Editing a nanobody against the iron donor protein CyaY

The target is the iron donor protein CyaY from Pseudomonadota: MQFSVLCEQFLENLAQELEIKDKQSNLEIEYSDGVLNITIVETGKMYVINRNSGNQKIWFSSPFSGTDYFAFNQQQKQWLSAKDIELSSKLTAELKNYLT

The starting nanobody, numbered sequentially rather than by an antibody scheme, is: EVQLVESGGGLVQPGGSLTLSCAASGFTFSIELMAWYRQAPGKKRELVAGVFEDGSTFYMDSVKGRFTISRDNAKNSVYLQMNSLRAEDTAVYYCAAAASDGDPSFYWGQGTLVTVSS

Co-folded model of the target and the binder:
């Protein structure tokens, strides 16, 4: 499956899942064209999670943990950093207090 | 002191062209992403286009084929060539940058106004 399709499916699904979990509207979540923006309404701090077709990775920018790249692991079917951190788990952990 | 300084905004007729420029200074780490956002009156700020340090680009659908983003890593500068301008492109255009410093902030310029008037 092509990188662009895998990436689109992942980012769009992640946006939908976060919208469902964000029951108190603590987050402003926008997905378009391979870019997922997540703004914390209270502080104005913003995540940028973006397809990078040049290296076939997802670029991740967190206002709390900085930047990283995530590559798709074919065997595990997960998007992992160089330290084997799964993207959705990292993001959800950082946003835990806003998703309750 | 991190600074992003936009220039090149102005009044232009529909179908016209305009080039926006942004120079970044004060960064101690490489700038991983430089991007343009815009905000029209009464609307949310929206991404227009971006370019990664490696030269990879991306665009919102409504500007594909009309706008071209480029960057000069030696000058820490990003450019937006806007062609075939339409009234709906009227907005304040903001330069943005993200750096790899482990404590990231998404840095914003002050904005430059683009008005497309028939």
């Amino acid at each position: 499956m092509q990188f662009s399709v895998l990436c689109e499916q992942f980012l769009e699904n992640l946006a939908q899942e976060l919208e469902i979990k964000d029951k108190q509207s603590n987050l402003e979540i926008e997905y378009s064209d391979g870019v997922l923006n997540i703004t914390i309404v209270e502080t104005g701090k913003m995540y940028v999670i973006n397809r990078n077709s040049g290296n076939q990775k997802i670029w991740f920018s967190s206002p709390f943990s900085g930047t990283d790249y995530f590559a798709f692991n074919q065997q595990q079917k997960q998007w992992l950093s160089a330290k084997d951190i799964e993207l959705s788990s990292k993001l959800t952990a950082e946003l835990k207090n806003y998703l309750t | 002191e991190v600074q992003l300084v936009e220039s090149g905004g102005g009044l232009v007729q529909p179908g016209g062209s305009l080039t926006l420029s942004c120079a970044a200074s004060g960064f101690t780490f490489s700038i991983e992403l430089m991007a343009w956002y815009r905000q029209a009156p009464g609307k949310k700020r929206e991404l227009v286009a971006g370019v990664f340090e490696d030269g990879s680009t991306f665009y919102m659908d409504s500007v594909k084929g009309r706008f071209t983003i480029s960057r000069d890593n030696a000058k820490n500068s990003v450019y937006l060539q806007m062609n075939s301008l339409r009234a709906e492109d009227t907005a304040v255009y903001y330069c943005a940058a993200a750096a790899s410093d482990g404590d990231p902030s998404f840095y914003w310029g002050q904005g430059t106004l683009v008005t497309v008037s028939s």

All structures and effects on binding described here are computed, not measured.

Round 1 makes two edits in the binder's CDR3, G102H and S105G, and the pair is predicted to be beneficial. Position 102 has no lasting target contact before or after, while position 105, previously free, now grazes target S62 and P63. Binder P104 gains contact with target F64, and binder F106 with target W59. Glycine may let the loop settle closer, although neither edit is tested alone. Both enter the baseline, the best design so far.

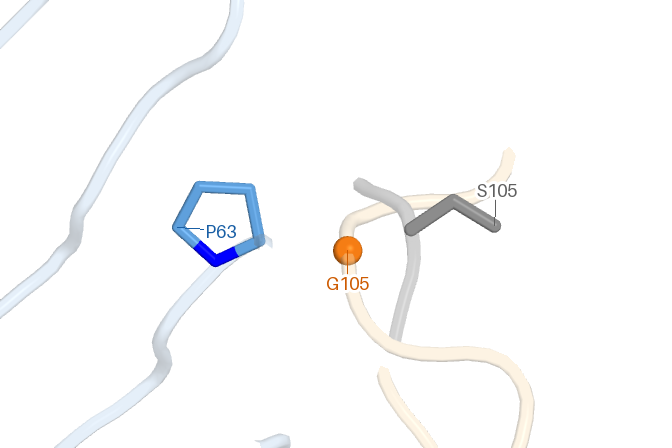
S105G near target P63, with the old side chain in gray, the new in orange and target residues in blue. Only one of the repeated predictions is pictured each time, with dashes for its possible hydrogen bonds; the text follows the consensus of the predictions, so the two can differ.

Round 2 combines L33Y and D103P, and predicted affinity is higher. In CDR1, the tyrosine keeps the leucine's contact with target W59 and adds a hydrogen bond to target N50, suiting a patch that is both aromatic and polar. Neither residue at 103 makes steady contact, so any contribution from proline is probably through loop shape. The two edits are carried forward together.

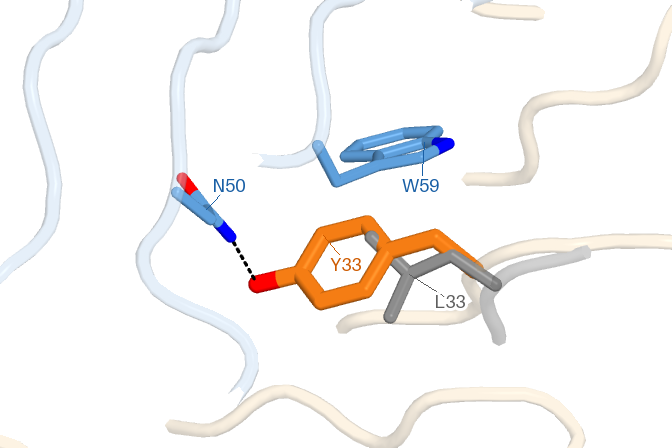
L33Y with target N50 and W59.

In round 3, E32L with P104L is computed to be strongly unfavorable. In the baseline, E32 of CDR1 lies against target W59 and T67 and hydrogen bonds to both, while binder P104 rests on target P63 and F64. The variant cannot be placed reliably, so lost hydrogen bonding is only a plausible cause. The baseline stands.

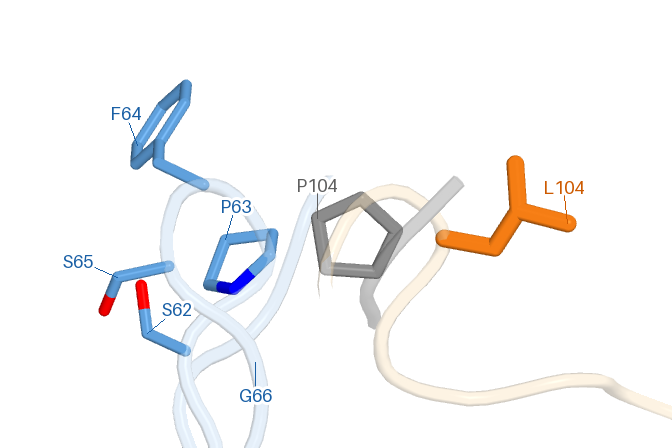
P104L beside the target loop from S62 to G66.

Round 4 tries E32I alone, which is expected to reduce affinity sharply. Isoleucine still touches target W59 and T67 but forms neither hydrogen bond. Other contacts shift, and the salt bridge from binder K64 to target D33 is lost. Nonpolar contact appears to be no substitute for the carboxylate, and the edit is dropped.

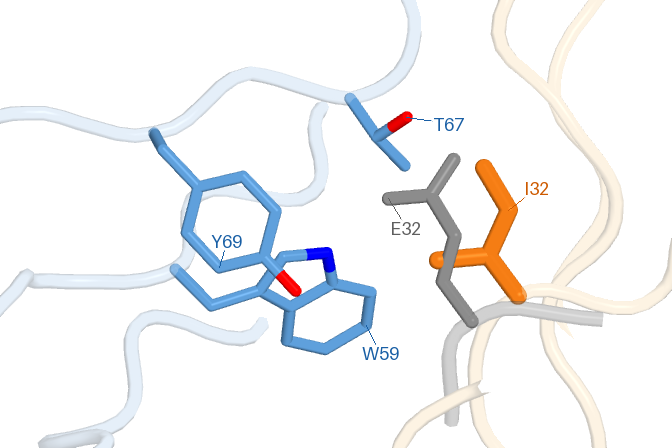
E32I with target W59, T67 and Y69.

Round 5 pairs E32M with S56K, and predicted affinity is far lower. Methionine cannot reproduce the glutamate's hydrogen bonds, and lysine replaces a small CDR2 serine bonded to target N52. No dependable complex emerges to distinguish these effects, and neither edit is kept.

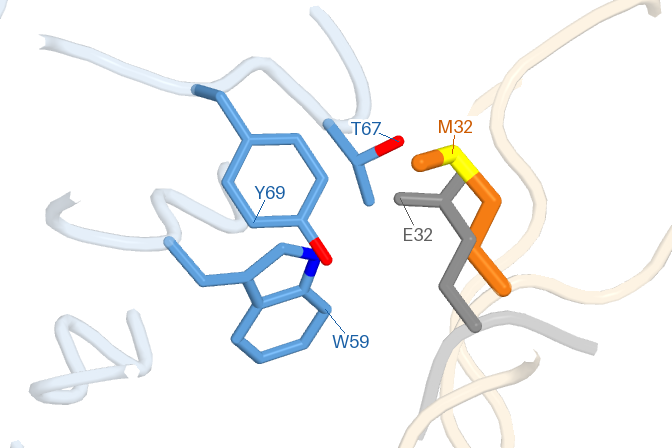
E32M with target W59, T67 and Y69.

The single edit of round 6, E32N, is predicted to be highly deleterious and is discarded. Its binding geometry is uncertain. Asparagine is polar but shorter than glutamate and uncharged, which suggests that bonding to target W59 and T67 needs reach, charge or both.

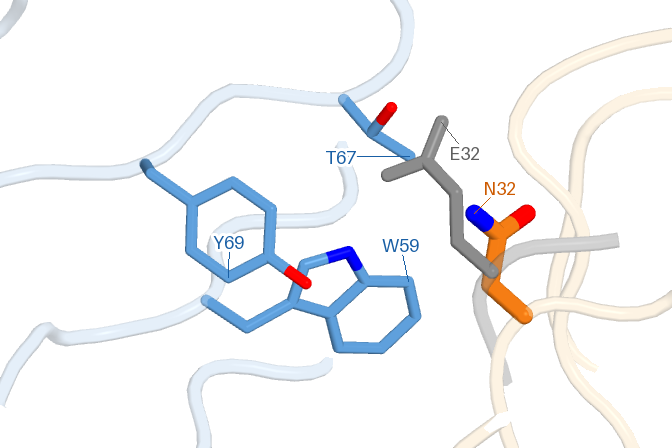
E32N with target W59, T67 and Y69.

Round 7 introduces F58H and A98V, together computed to be unfavorable. In CDR2, histidine keeps the phenylalanine's contact with target V35 and trades contact with target R51 for a hydrogen bond to N50. In CDR3, valine meets target W59 as alanine did, but binder E32 no longer packs against that ring. Crowding at W59 or a more polar ring beside V35 could be responsible. The baseline is unchanged.

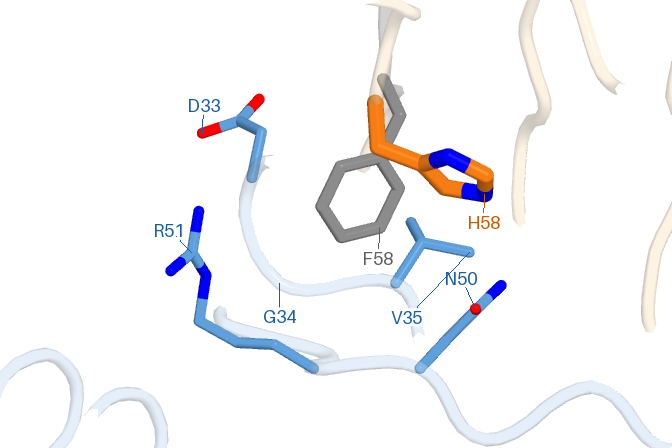
F58H with target D33, G34, V35, N50 and R51.

With G105K in round 8, predicted affinity is lower. Lysine loses the glycine's light touch on target S62 and P63 and finds no steady partner, while neighboring P104 leaves target P63 and F64. A side chain here may disturb the seating of CDR3, so glycine stays.

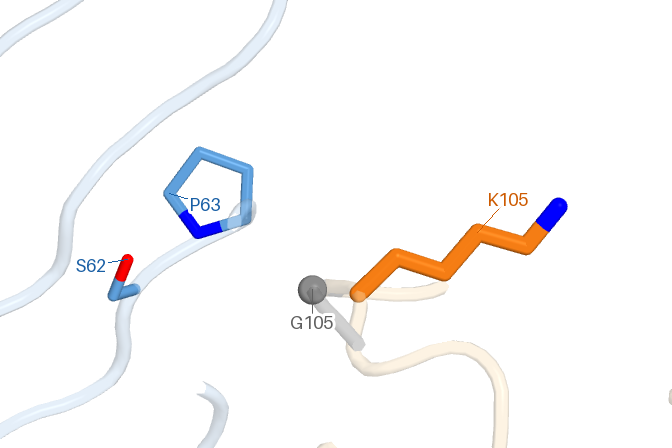
G105K near target S62 and P63.

Round 9 makes F52P and S56G, which are expected to reduce affinity greatly. The edits remove a CDR2 ring lying across target N50, N52 and W59, along with the serine hydroxyl near target N52. Both could also reshape the backbone, though the variant has no trustworthy placement to show this. Neither is retained.

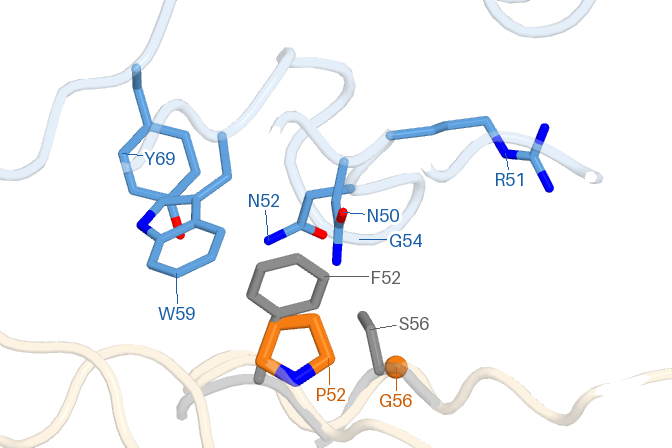
F52P and S56G laid onto the earlier design's pose, with target N50, N52, G54 and W59.

In round 10, A99G with P104R is predicted to be deleterious. Binder position 99 only brushes target T67 either way. Arginine gives up the proline's contacts with target P63 and F64 and brings a positive charge near target K45. These costs seem to outweigh a new backbone hydrogen bond between binder P103 and target G66, and the pair is set aside.

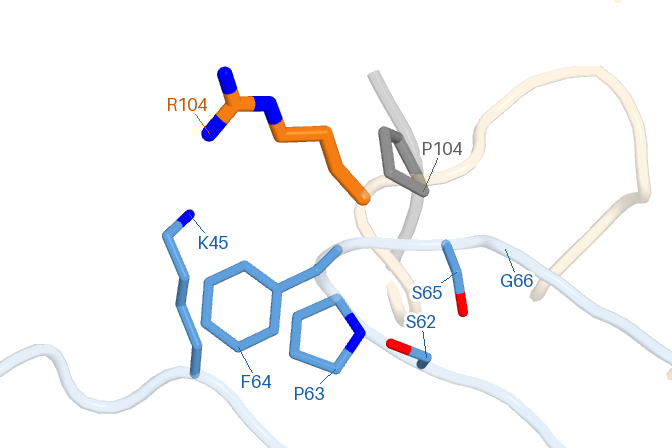
P104R with target K45 and the loop from S62 to G66.

Round 11 changes the same positions with A99Q and P104A, and the result is computed to be unfavorable. Glutamine likewise only skims target T67, while alanine touches target G66 instead of P63 and F64. Loss of the proline's packing is common to this round and the previous one, making it a likely but unisolated cause. The baseline holds.

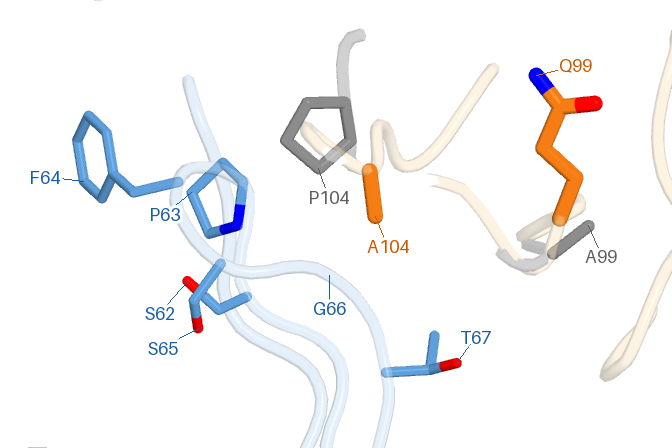
P104A and A99Q with target residues S62 to T67.

Round 12 tests D54N, which is expected to enhance affinity. The CDR2 aspartate makes only glancing contact with target N52, G54 and N55, whereas asparagine hydrogen bonds to N52. An amide of similar size can donate as well as accept hydrogen bonds, and probably suits this uncharged polar patch better. The edit joins the baseline.

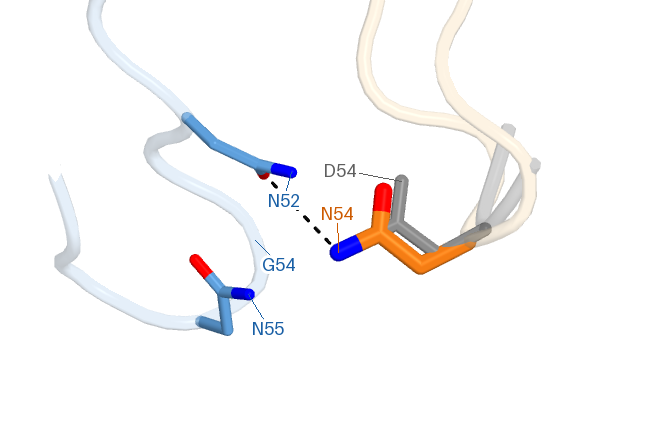
D54N with target N52, G54 and N55.

After P103G in round 13, predicted affinity is much lower. Proline has no steady target contact, and glycine only grazes target S62, S65 and G66, while binder E32 loses its packing against target T67. The contacts scarcely explain so large an effect; proline may be holding CDR3 in shape. It remains in the baseline.

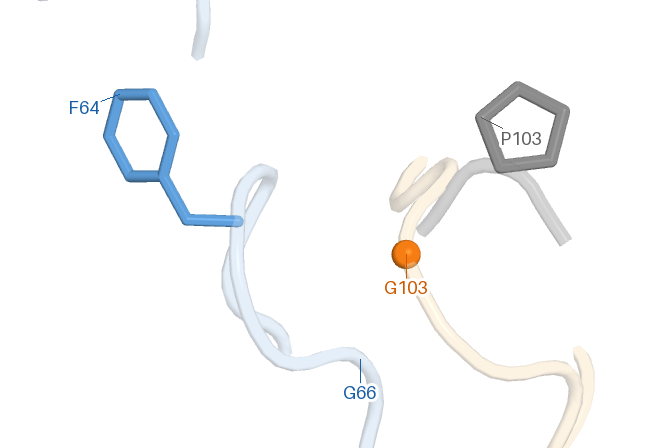
P103G with target F64 and G66, the old binder laid onto the new pose.

Round 14 brings A98L, computed to be strongly unfavorable. Alanine sits directly against target W59, and the leucine variant yields no reliable arrangement. Together with the earlier valine variant, this suggests there is little room beyond a methyl group. Alanine is kept.

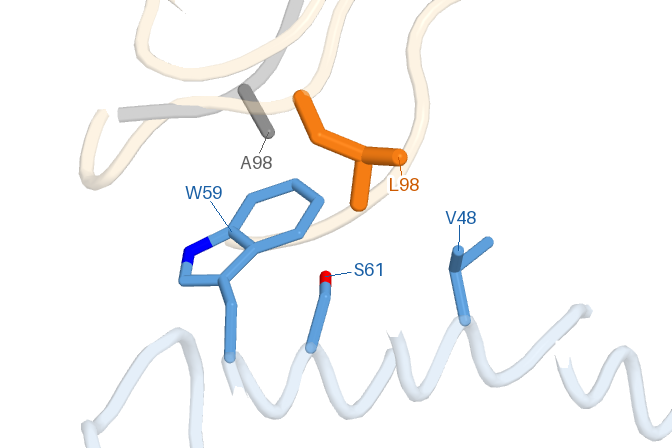
A98L with target V48, W59 and S61.

In round 15, F52Y and S56R are predicted to be severely deleterious and are not adopted. The baseline phenylalanine covers target N50, N52 and W59, and the serine bonds to target N52 and the backbone of G54. An added hydroxyl or a long arginine might not fit, but the complex is too uncertain to say which.

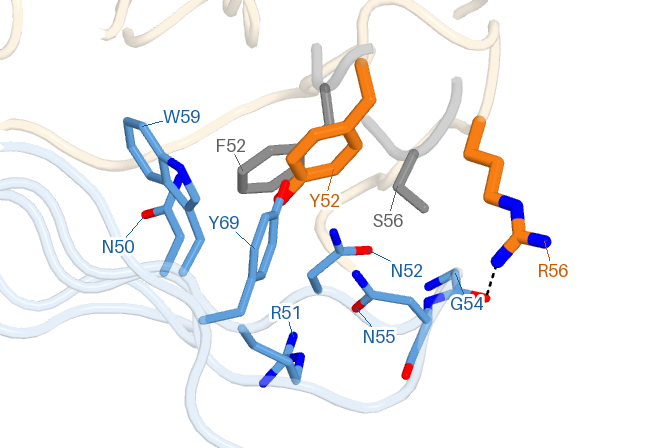
F52Y and S56R with target N50, N52, G54 and W59.

Round 16 makes S56N alone, and it is expected to reduce affinity substantially. Asparagine still bonds to target N52 but not to the backbone of target G54, and binder N54 loses its own bond to N52. Even a modest enlargement appears to upset this polar network, and the edit is rejected.

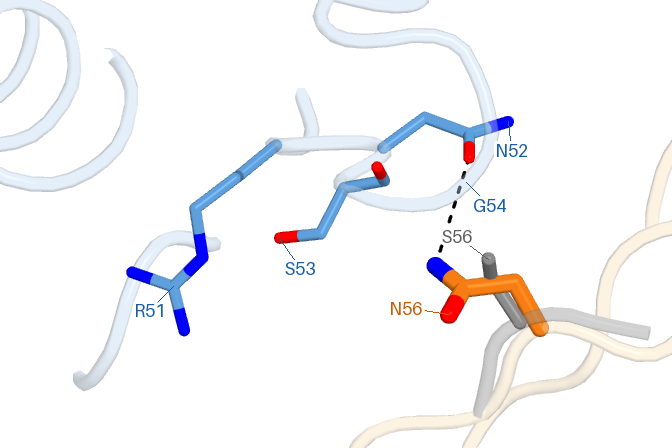
S56N with target R51, N52, S53 and G54.

The best design is the baseline from round 12, carrying L33Y, D54N, G102H, D103P and S105G. Its interface is modelled with confidence, and its predicted affinity is far higher than at the start: EVQLVESGGGLVQPGGSLTLSCAASGFTFSIEYMAWYRQAPGKKRELVAGVFENGSTFYMDSVKGRFTISRDNAKNSVYLQMNSLRAEDTAVYYCAAAASDHPPGFYWGQGTLVTVSS

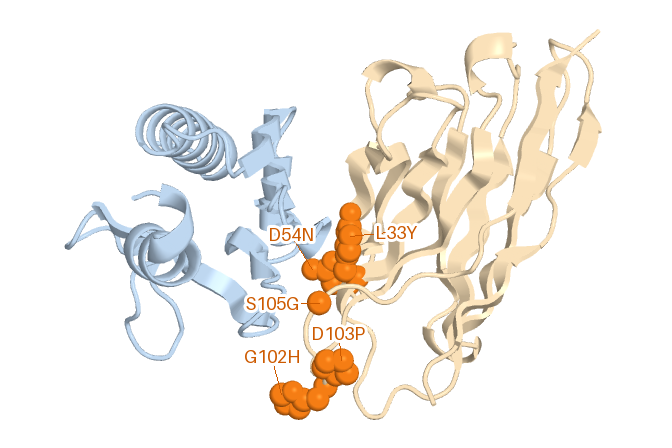
The final complex, with the target in pale blue, the binder in pale orange and side chains that differ from the start as orange spheres.

The predictions favor a binder that surrounds target W59 with E32, Y33, F52, A98 and F106. Position 32 calls for a hydrogen-bonding glutamate and position 98 for a small side chain. Tyrosine at 33, reaching target N50, and phenylalanines at 52 and 58 are also preferred, though on the evidence of paired edits. Beside target N52, the preference is for compact, neutral polar groups: asparagine at 54 and serine at 56.

In CDR3, the predictions favor P103, P104 and G105, which appear to seat P104 against target P63 and F64. Framework contacts, untested by edits, complete the interface: binder Y37 and W108 meet target M46, binder L47 meets target V35, and binder K44 and K64 form salt bridges with target E28 and D33. The changes predicted to be worth avoiding are nonpolar or shorter replacements at 32, added bulk at 56 or 98, positive charge at 104 or 105, and loss of either CDR3 proline.